The surface we are looking at is a long, mostly hydrophobic face formed by the helices of an ESAT-6-like protein from Eubacteriales. The binder covering it was a three-helix miniprotein of 83 residues. Every structure and outcome here came from computation, with each predicted complex judged at its interface and nothing measured.

Target sequence: MANQIRMSPEAMRGRAAEYLQQSEVVQEVIGKMDTLLENLQAEWEGSASEAYAEKYEQLKPSFTAMQDLIADISSALNKTADAIEATDSDIAGQFRA

Starting binder: MKWEDIKNLVKIFLEALESGDGDDDEAEEFADSFKEFVDEAFDEIAEVHDKTDGDEFDELYKEQKKLFELFIKVAAKLAKLKE

Co-folded model of the target and the binder:
């Protein structure tokens, strides 16, 4: 096998929790940026305000996609931890039985 | 590199992670590509921001910078995941 599992399931779940927390912070930042943009468009007129809003709207789908990917990384780590724990429990049960 | 290309690379990386089949080169290559995309996107926003004046533009830019810094942290963590 080209790769090795180097982390314990507990370490994987800890890192998954960190990724999930970062995804939640990303969500909060995106929401704050949406509000700031709405306020900016309500208060400002001109080509600079319009260019800035246009660039933000072009990038926003990428921001939400990145949020989703960070959450998917968290889920993958938890699934891997579940699989390792199931294997460990099965092996331990064989010895104790 | 297009967002769709990055999205496909992440999907492949996640599948390898769940199966345990990925390698360090794939994780590092993805992390580099992700960082490159983020750096390019941020440079474009910075150019637009340089042409603005006002606290509301500065406040929005600050939040965008925070977001890109979070993305860079994710890329760095991904490069080390298989260690």
């Amino acid at each position: 096998m080209a790769n090795q599992i180097r982390m314990s399931p507990e370490a994987m779940r800890g890192r998954a929790a960190e990724y999930l927390q970062q995804s939640e912070v990303v969500q909060e930042v995106i929401g704050k940026m949406d509000t700031l943009l709405e306020n900016l468009q309500a208060e400002w007129e001109g080509s600079a305000s319009e260019a800035y809003a246009e660039k933000y709207e072009q990038l926003k789908p990428s921001f939400t996609a990145m949020q989703d990917l960070i959450a998917d990384i968290s889920s993958a780590l938890n699934k891997t931890a579940d699989a390792i724990e199931a294997t460990d429990s099965d092996i331990a049960g064989q010895f104790r039985a | 590199m297009k967002w769709e290309d990055i999205k496909n690379l992440v999907k492949i990386f996640l599948e390898a992670l769940e199966s345990g089949d990925g390698d360090d080169d794939e994780a590092e290559e993805f992390a580099d590509s992700f960082k490159e995309f983020v750096d390019e996107a941020f440079d474009e926003i910075a150019e637009v921001h340089d042409k603005t004046d006002g606290d509301e533009f500065d406040e929005l830019y600050k939040e965008q910078k925070k977001l890109f810094e979070l993305f860079i942290k994710v890329a760095a963590k991904l490069a080390k995941l298989k260690e």

Each mutant was made from the reference, the best design so far, which initially was the starting binder.

We began with F57A and K66Q in the binder's third helix. Phe57 had rested on the target's Leu40, Ser49 and Tyr52, and Lys66 on its Val29. The mutant ranked lower and had no reliable docking arrangement. Shrinking an aromatic ring to a methyl group may have cost packing, but either substitution could have been responsible.

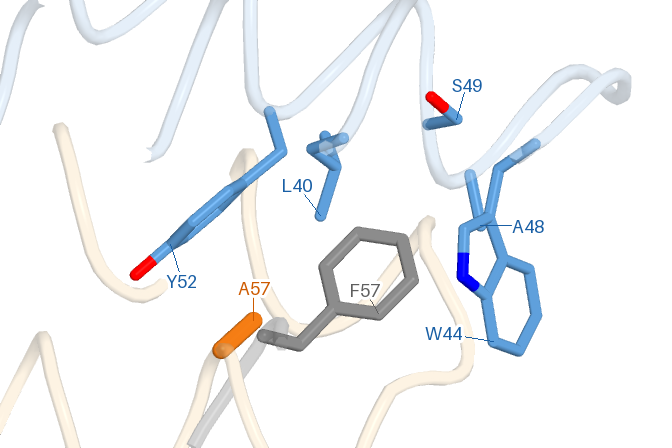
F57A near the target's Leu40, Trp44 and Tyr52, with the old side chain gray, the new one orange and target residues blue. Throughout, dashed lines are the polar contacts of just the one model drawn; only those that persist from model to model count as bonds in the text.

Next, F57A was paired with V10H in the first helix, where Val10 had touched the target's Leu69. This mutant ranked far higher and became the reference. The binder shifted: His10 hydrogen-bonded to the target's Leu69 backbone and packed against Leu69, Asp72 and Ile73, while Ala57 met Trp44. The binder's Phe13 and Phe30 also gained hydrophobic partners. Histidine, offering both a flat ring and a hydrogen bond, plausibly anchored the new pose, and Ala57 was evidently tolerable there.

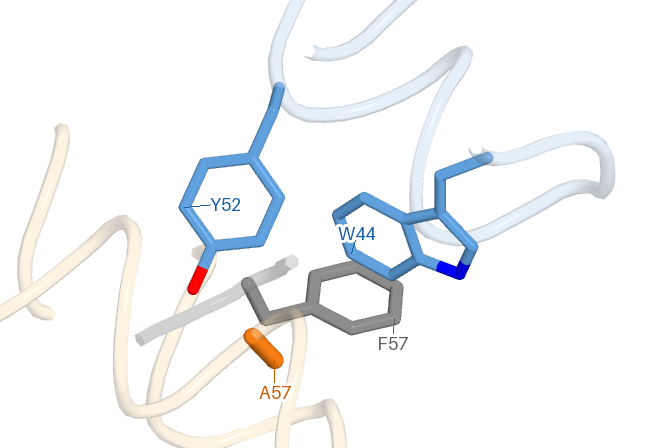
F57A beside the target's Trp44 and Tyr52.

Then came D23E, A57R and F71R. The binder's Asp23 had grazed the target's Gln4, Ala57 had touched Trp44, and Phe71 had sat among Val26, Val29, Met33 and Phe63. The result ranked far lower, with no dependable pose. Arginine's charge in that oily pocket was the likeliest problem.

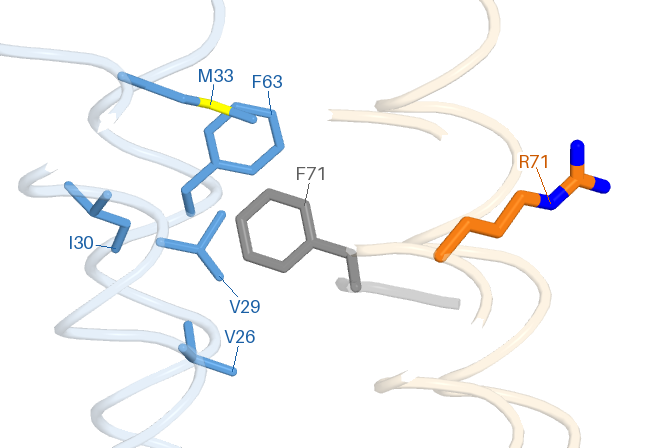
F71R among the target's Val26, Val29, Met33 and Phe63.

W3L, H10F and E83Q altered the binder's His10 along with Trp3, which lay on the target's Ala65, Met66 and Leu69, and Glu83, which brushed Met7 and Arg15. A weaker binder was predicted. Leu3 reached only Ala65, Gln83 had no lasting contact, and Phe10 kept the packing but lost the hydrogen bond. Both first-helix losses may have mattered.

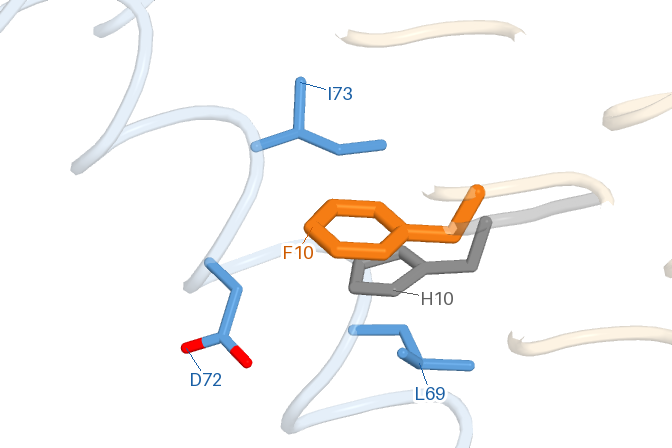
H10F against the target's Leu69, Asp72 and Ile73.

H10F was also combined with K77L. The binder's Lys77 had formed a salt bridge with the target's Glu18 and touched Gln22. This pair ranked much lower and could not be placed confidently. Neither new side chain could make its predecessor's polar bond, which probably counted against it.

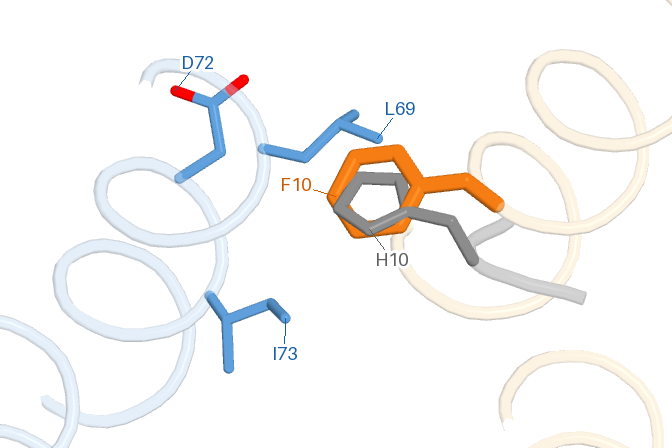
H10F with the target's Leu69, Asp72 and Ile73.

W3L and E83Q returned with D24K, reversing the charge of a binder aspartate that skimmed the target's Gln4. The mutant was expected to bind much more weakly, and its position was uncertain. Losing the tryptophan's broad surface may have contributed.

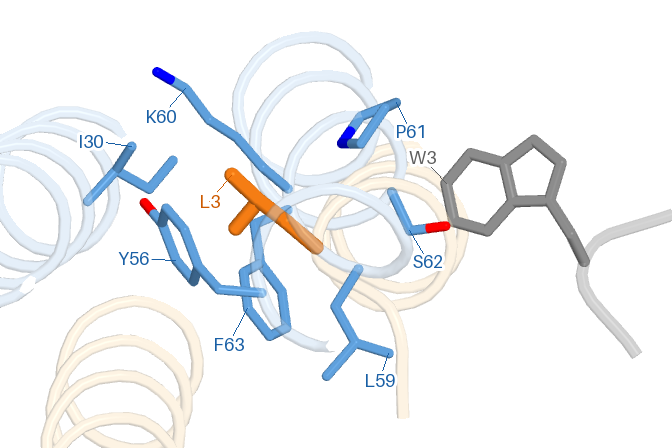
W3L near the target's Leu59, Ser62 and Phe63.

G20A and D24T lay around the binder's first loop, where Gly20 had no steady partner and Asp24 had only its faint contact with the target's Gln4. The ranking fell steeply, and no clear pose emerged. The contacts did not explain this, though the turn may have needed glycine's flexibility.

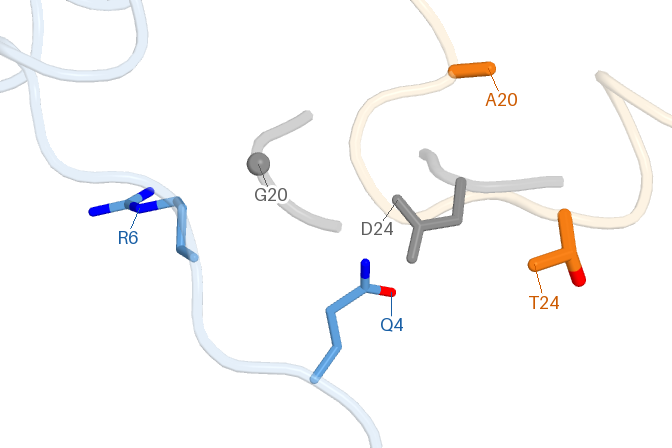
G20A and D24T near the target's Gln4 and Arg6.

We moved to L17E, F30W and E44M. The binder's Leu17 had touched the target's Leu77, Phe30 had covered Leu69, Ile70 and Ile73, and Glu44 had paired with Lys55. This combination ranked far lower. The binder slid, bringing Glu17 to the target's Leu69, Trp30 to Leu59, Ser62 and Phe63, and Met44 to Leu40, Ser49 and Tyr52. His10's hydrogen bond disappeared. Added charge and bulk on the hydrophobic face probably disfavored the earlier alignment.

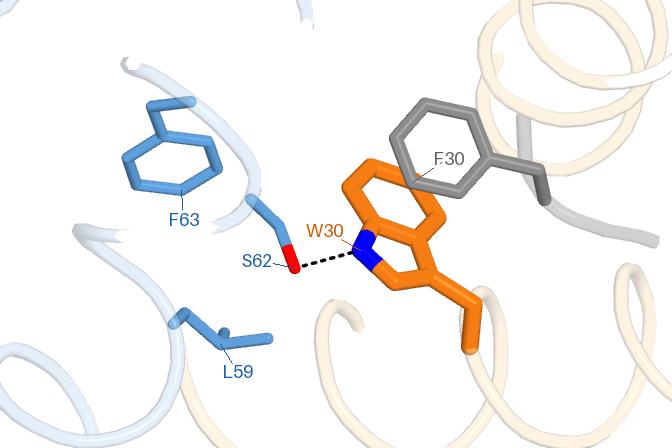
F30W beside the target's Leu59, Ser62 and Phe63.

F13M, F34W and E44P replaced that same salt-bridging glutamate and two binder phenylalanines, Phe13 on the target's Tyr19 and Ile73, and Phe34 on Met66 and Ile70. Predicted binding was far weaker, without a trustworthy pose. Proline may have disrupted the second helix, and tryptophan may have crowded the interface.

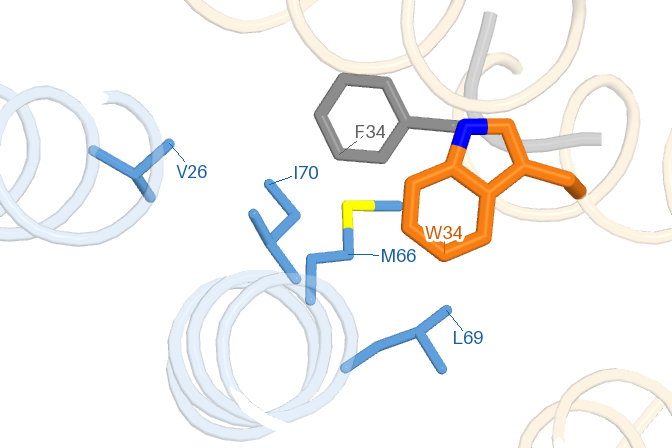
F34W near the target's Met66, Leu69 and Ile70.

In S33E, L60F and K77M, the binder's Ser33 had lacked a steady contact, Leu60 had touched the target's Leu36, Leu40 and Tyr52, and Lys77 had paired with Glu18. The mutant ranked well below the reference. In a shifted pose, Glu33 remained unengaged, Phe60 reached toward the target's Met33 and Tyr56, and Met77 lay on Glu18, Tyr19 and Gln22. The lost salt bridge, and the binder's Glu56 approaching the target's like-charged Glu43, may have outweighed the new packing.

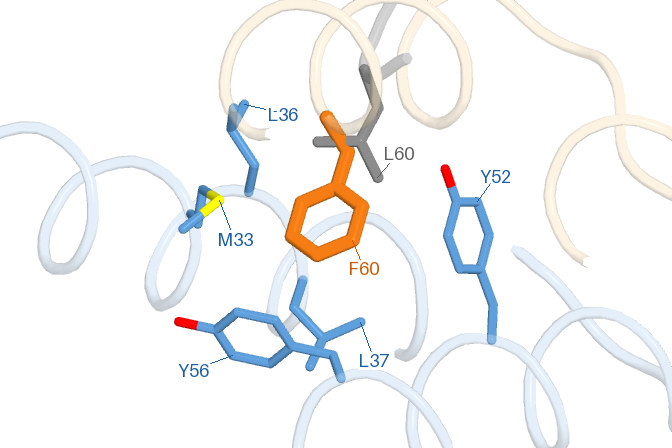
L60F among the target's Met33, Leu36, Tyr52 and Tyr56.

L60F was then joined by V74M, at a binder valine resting on the target's Val25 and Val26. This ranked far lower. Phe60 again reached Met33 and Tyr56, while Met74 moved to Gln22 and Ile70. The binder's Phe13 left the target's Tyr19, and Phe30 left Ile70, suggesting that the extra bulk had displaced useful packing.

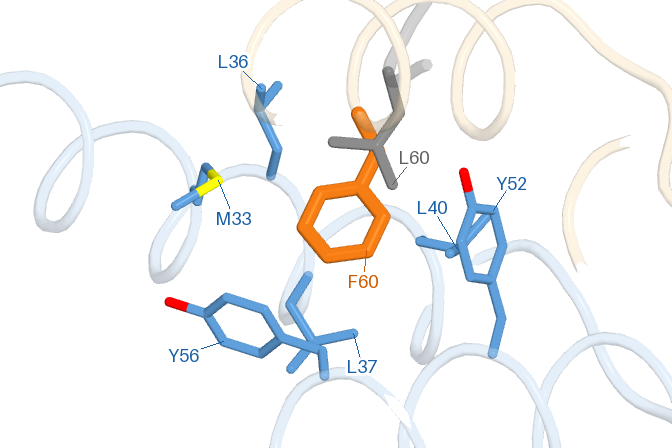
L60F with the target's Met33, Leu36, Leu40 and Tyr56.

Q64H and K77M changed the binder's Gln64, in faint contact with the target's Leu36 and Tyr52, and Glu18's lysine partner. A much weaker binder was expected. His64 met the target's Met33, Tyr56 and Phe63, and Met77 made a backbone hydrogen bond to Tyr19. However, the pose moved and the binder's Phe13 and Phe30 lost contacts, so the local gains apparently came at a wider cost.

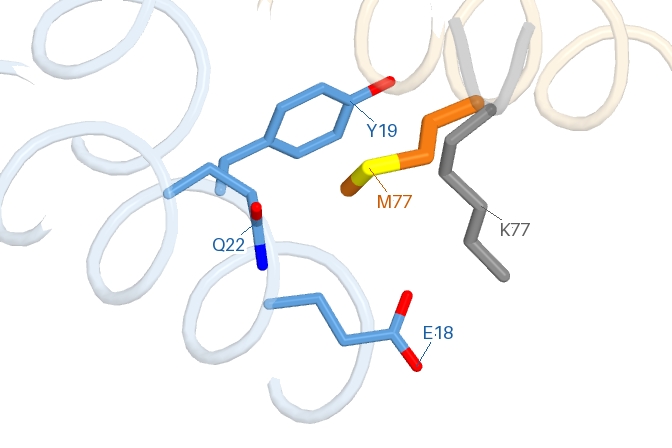
K77M beside the target's Glu18, Tyr19 and Gln22.

Now consider L17I, T52Y and L60F. The binder's Leu17 had touched the target's Leu77, its loop residue Thr52 had touched Ala48, and Leu60 had lain on Leu36, Leu40 and Tyr52. The mutant ranked higher and became the reference. Ile17 added the target's Ala76, the new tyrosine covered Ser47, Ala48 and Ala51, and Phe60 added Leu37 and Trp44. This time the pose held. Broader packing at both ends probably helped, though no substitution could be credited alone, and L60F had already appeared in two lower-ranked mutants.

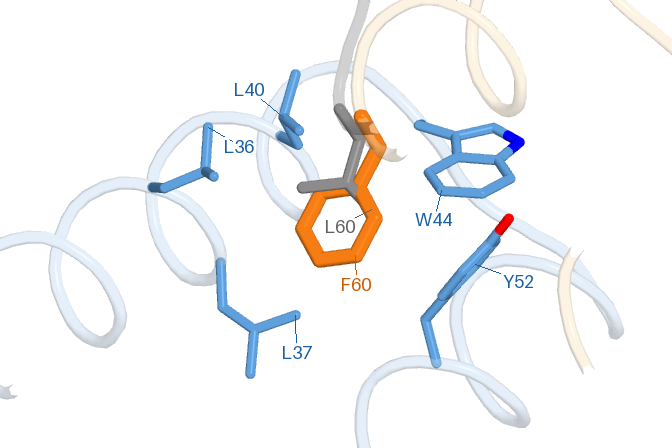
L60F among the target's Leu36, Leu37, Leu40, Trp44 and Tyr52.

On that background came I45M, E56T and Q64H, at binder residues touching the target's Leu59, Trp44 and Leu36, respectively. The ranking dropped sharply. Met45 spread onto the target's Tyr52, Lys55 and Tyr56, Thr56 stayed on Trp44, and His64 made only glancing contact. The binder's His49 lost its hydrogen bond to the target's Tyr52, perhaps disturbed by the longer methionine.

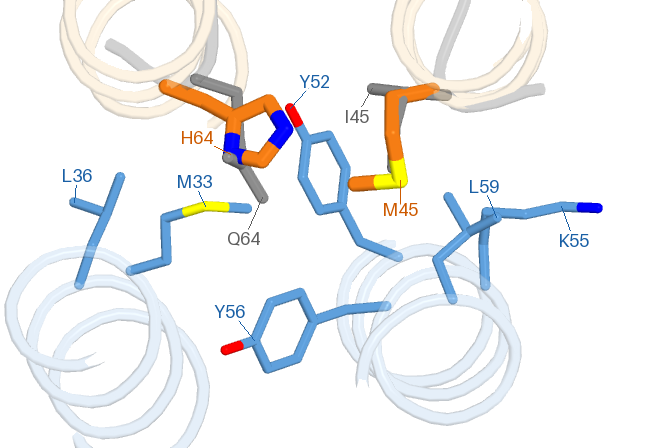
I45M and Q64H near the target's Leu36, Tyr52, Tyr56 and Leu59.

W3I, E63A and K77M removed the binder's tryptophan from the target's Ala65, Met66 and Leu69, its glutamate from Leu36, and its lysine from Glu18. This mutant was expected to be a far weaker binder. The pose shifted, with Ile3 touching only Ala65, Ala63 meeting Met33, and Met77 returning to Tyr19. Lost aromatic packing and charge pairing were both plausible causes.

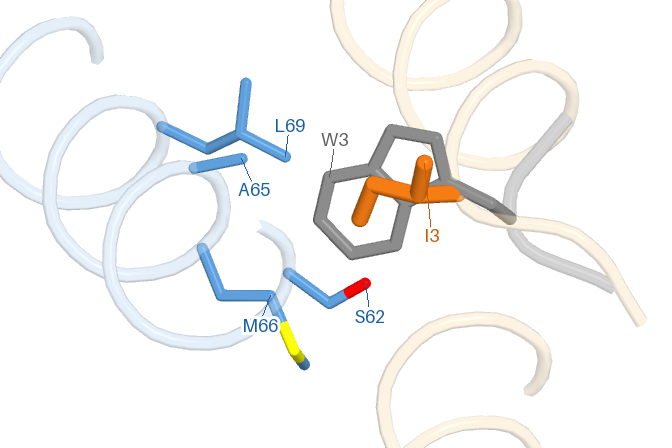
W3I near the target's Ala65, Met66 and Leu69.

Q64H and K77M were repeated on this reference, where the binder's Gln64 packed on the target's Leu36 and Lys77 still paired with Glu18. They ranked far lower. His64 reached Met33 and Phe63, Met77 lay along Glu18, Tyr19 and Gln22, and the binder shifted. Every K77M mutant had moved, suggesting that the salt bridge helped hold the alignment.

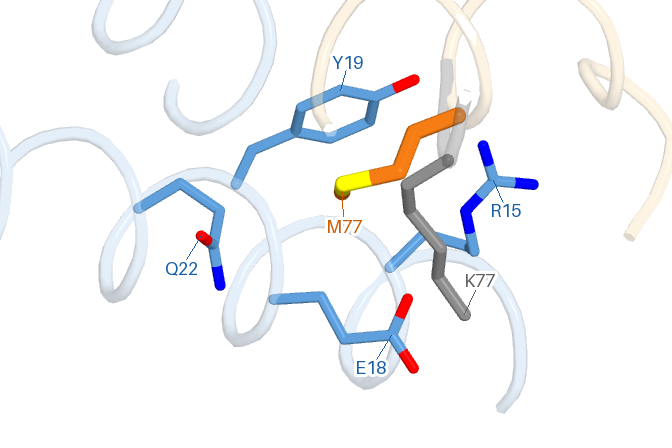
K77M with the target's Arg15, Glu18, Tyr19 and Gln22.

E56T, E63A and L78V shortened binder side chains that touched the target's Trp44, its Leu36, and its Tyr19, Gln22 and Ile70, respectively. The mutant ranked much lower and gave no convincing pose. Trimming along the third helix probably left gaps.

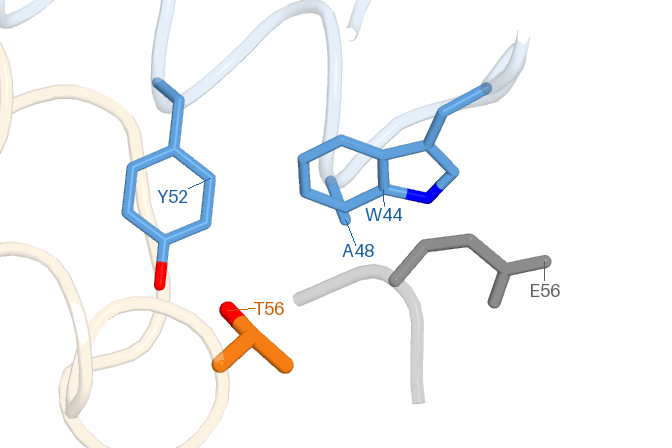
E56T near the target's Trp44, Ala48 and Tyr52.

H10R, E44D and F60I changed the binder's histidine bonded to the target's Leu69, its glutamate paired with Lys55, and its phenylalanine beside Leu36 and Trp44. Far weaker binding was predicted, with no reliable placement. Arginine may have fitted poorly, aspartate may have fallen short of the lysine, and isoleucine offered less surface.

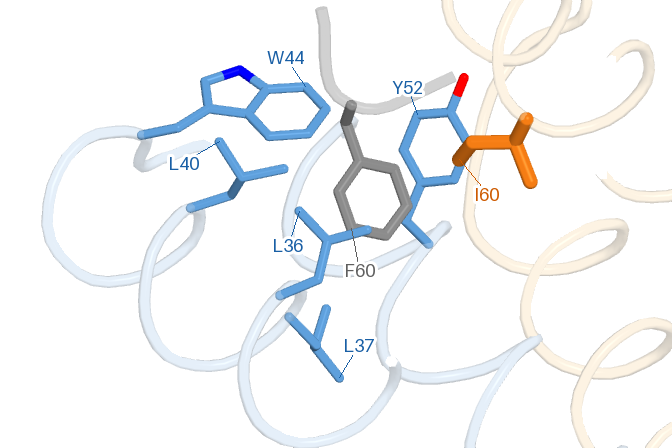
F60I among the target's Leu36, Leu40, Trp44 and Tyr52.

The best design therefore carried V10H, L17I, T52Y, F57A and L60F. It ranked far higher than the starting binder, and its interface was predicted with confidence.

Final binder: MKWEDIKNLHKIFLEAIESGDGDDDEAEEFADSFKEFVDEAFDEIAEVHDKYDGDEADEFYKEQKKLFELFIKVAAKLAKLKE

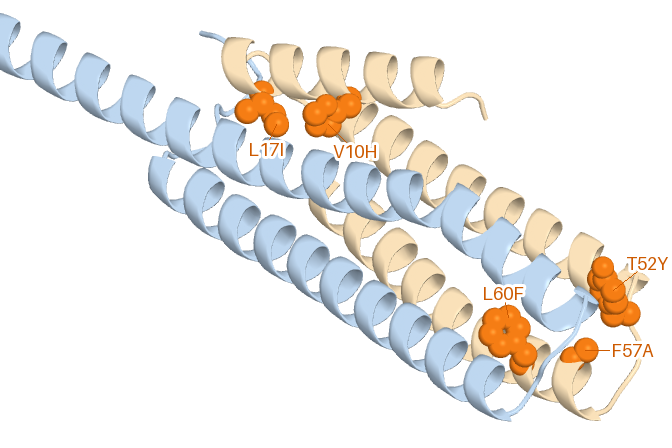
The final complex, with the target pale blue, the binder pale orange and side chains differing from the start as orange spheres.

So what did this target want? The predictions favored aromatic side chains along its hydrophobic face: the binder's Trp3, Phe13, Phe30, Phe34 and Phe37 over the stretch from the target's Ser62 to Ile73, and Phe71 against Val26, Val29, Met33 and Phe63. At one end they favored the binder's Ile17 on the target's Ala76 and Leu77. At the other, they favored a small Ala57 and an aromatic Phe60 by the target's Trp44, with the binder's Tyr52 over Ala48.

They also favored keeping the polar links, from the binder's His10 to the target's Leu69 backbone, His49 to Tyr52, Glu44 to Lys55, and Lys77 to Glu18. Although substitutions were always tested together, the pattern argued against burying charge, shrinking Trp3, altering the first loop, or adding bulk that pushed the binder out of alignment.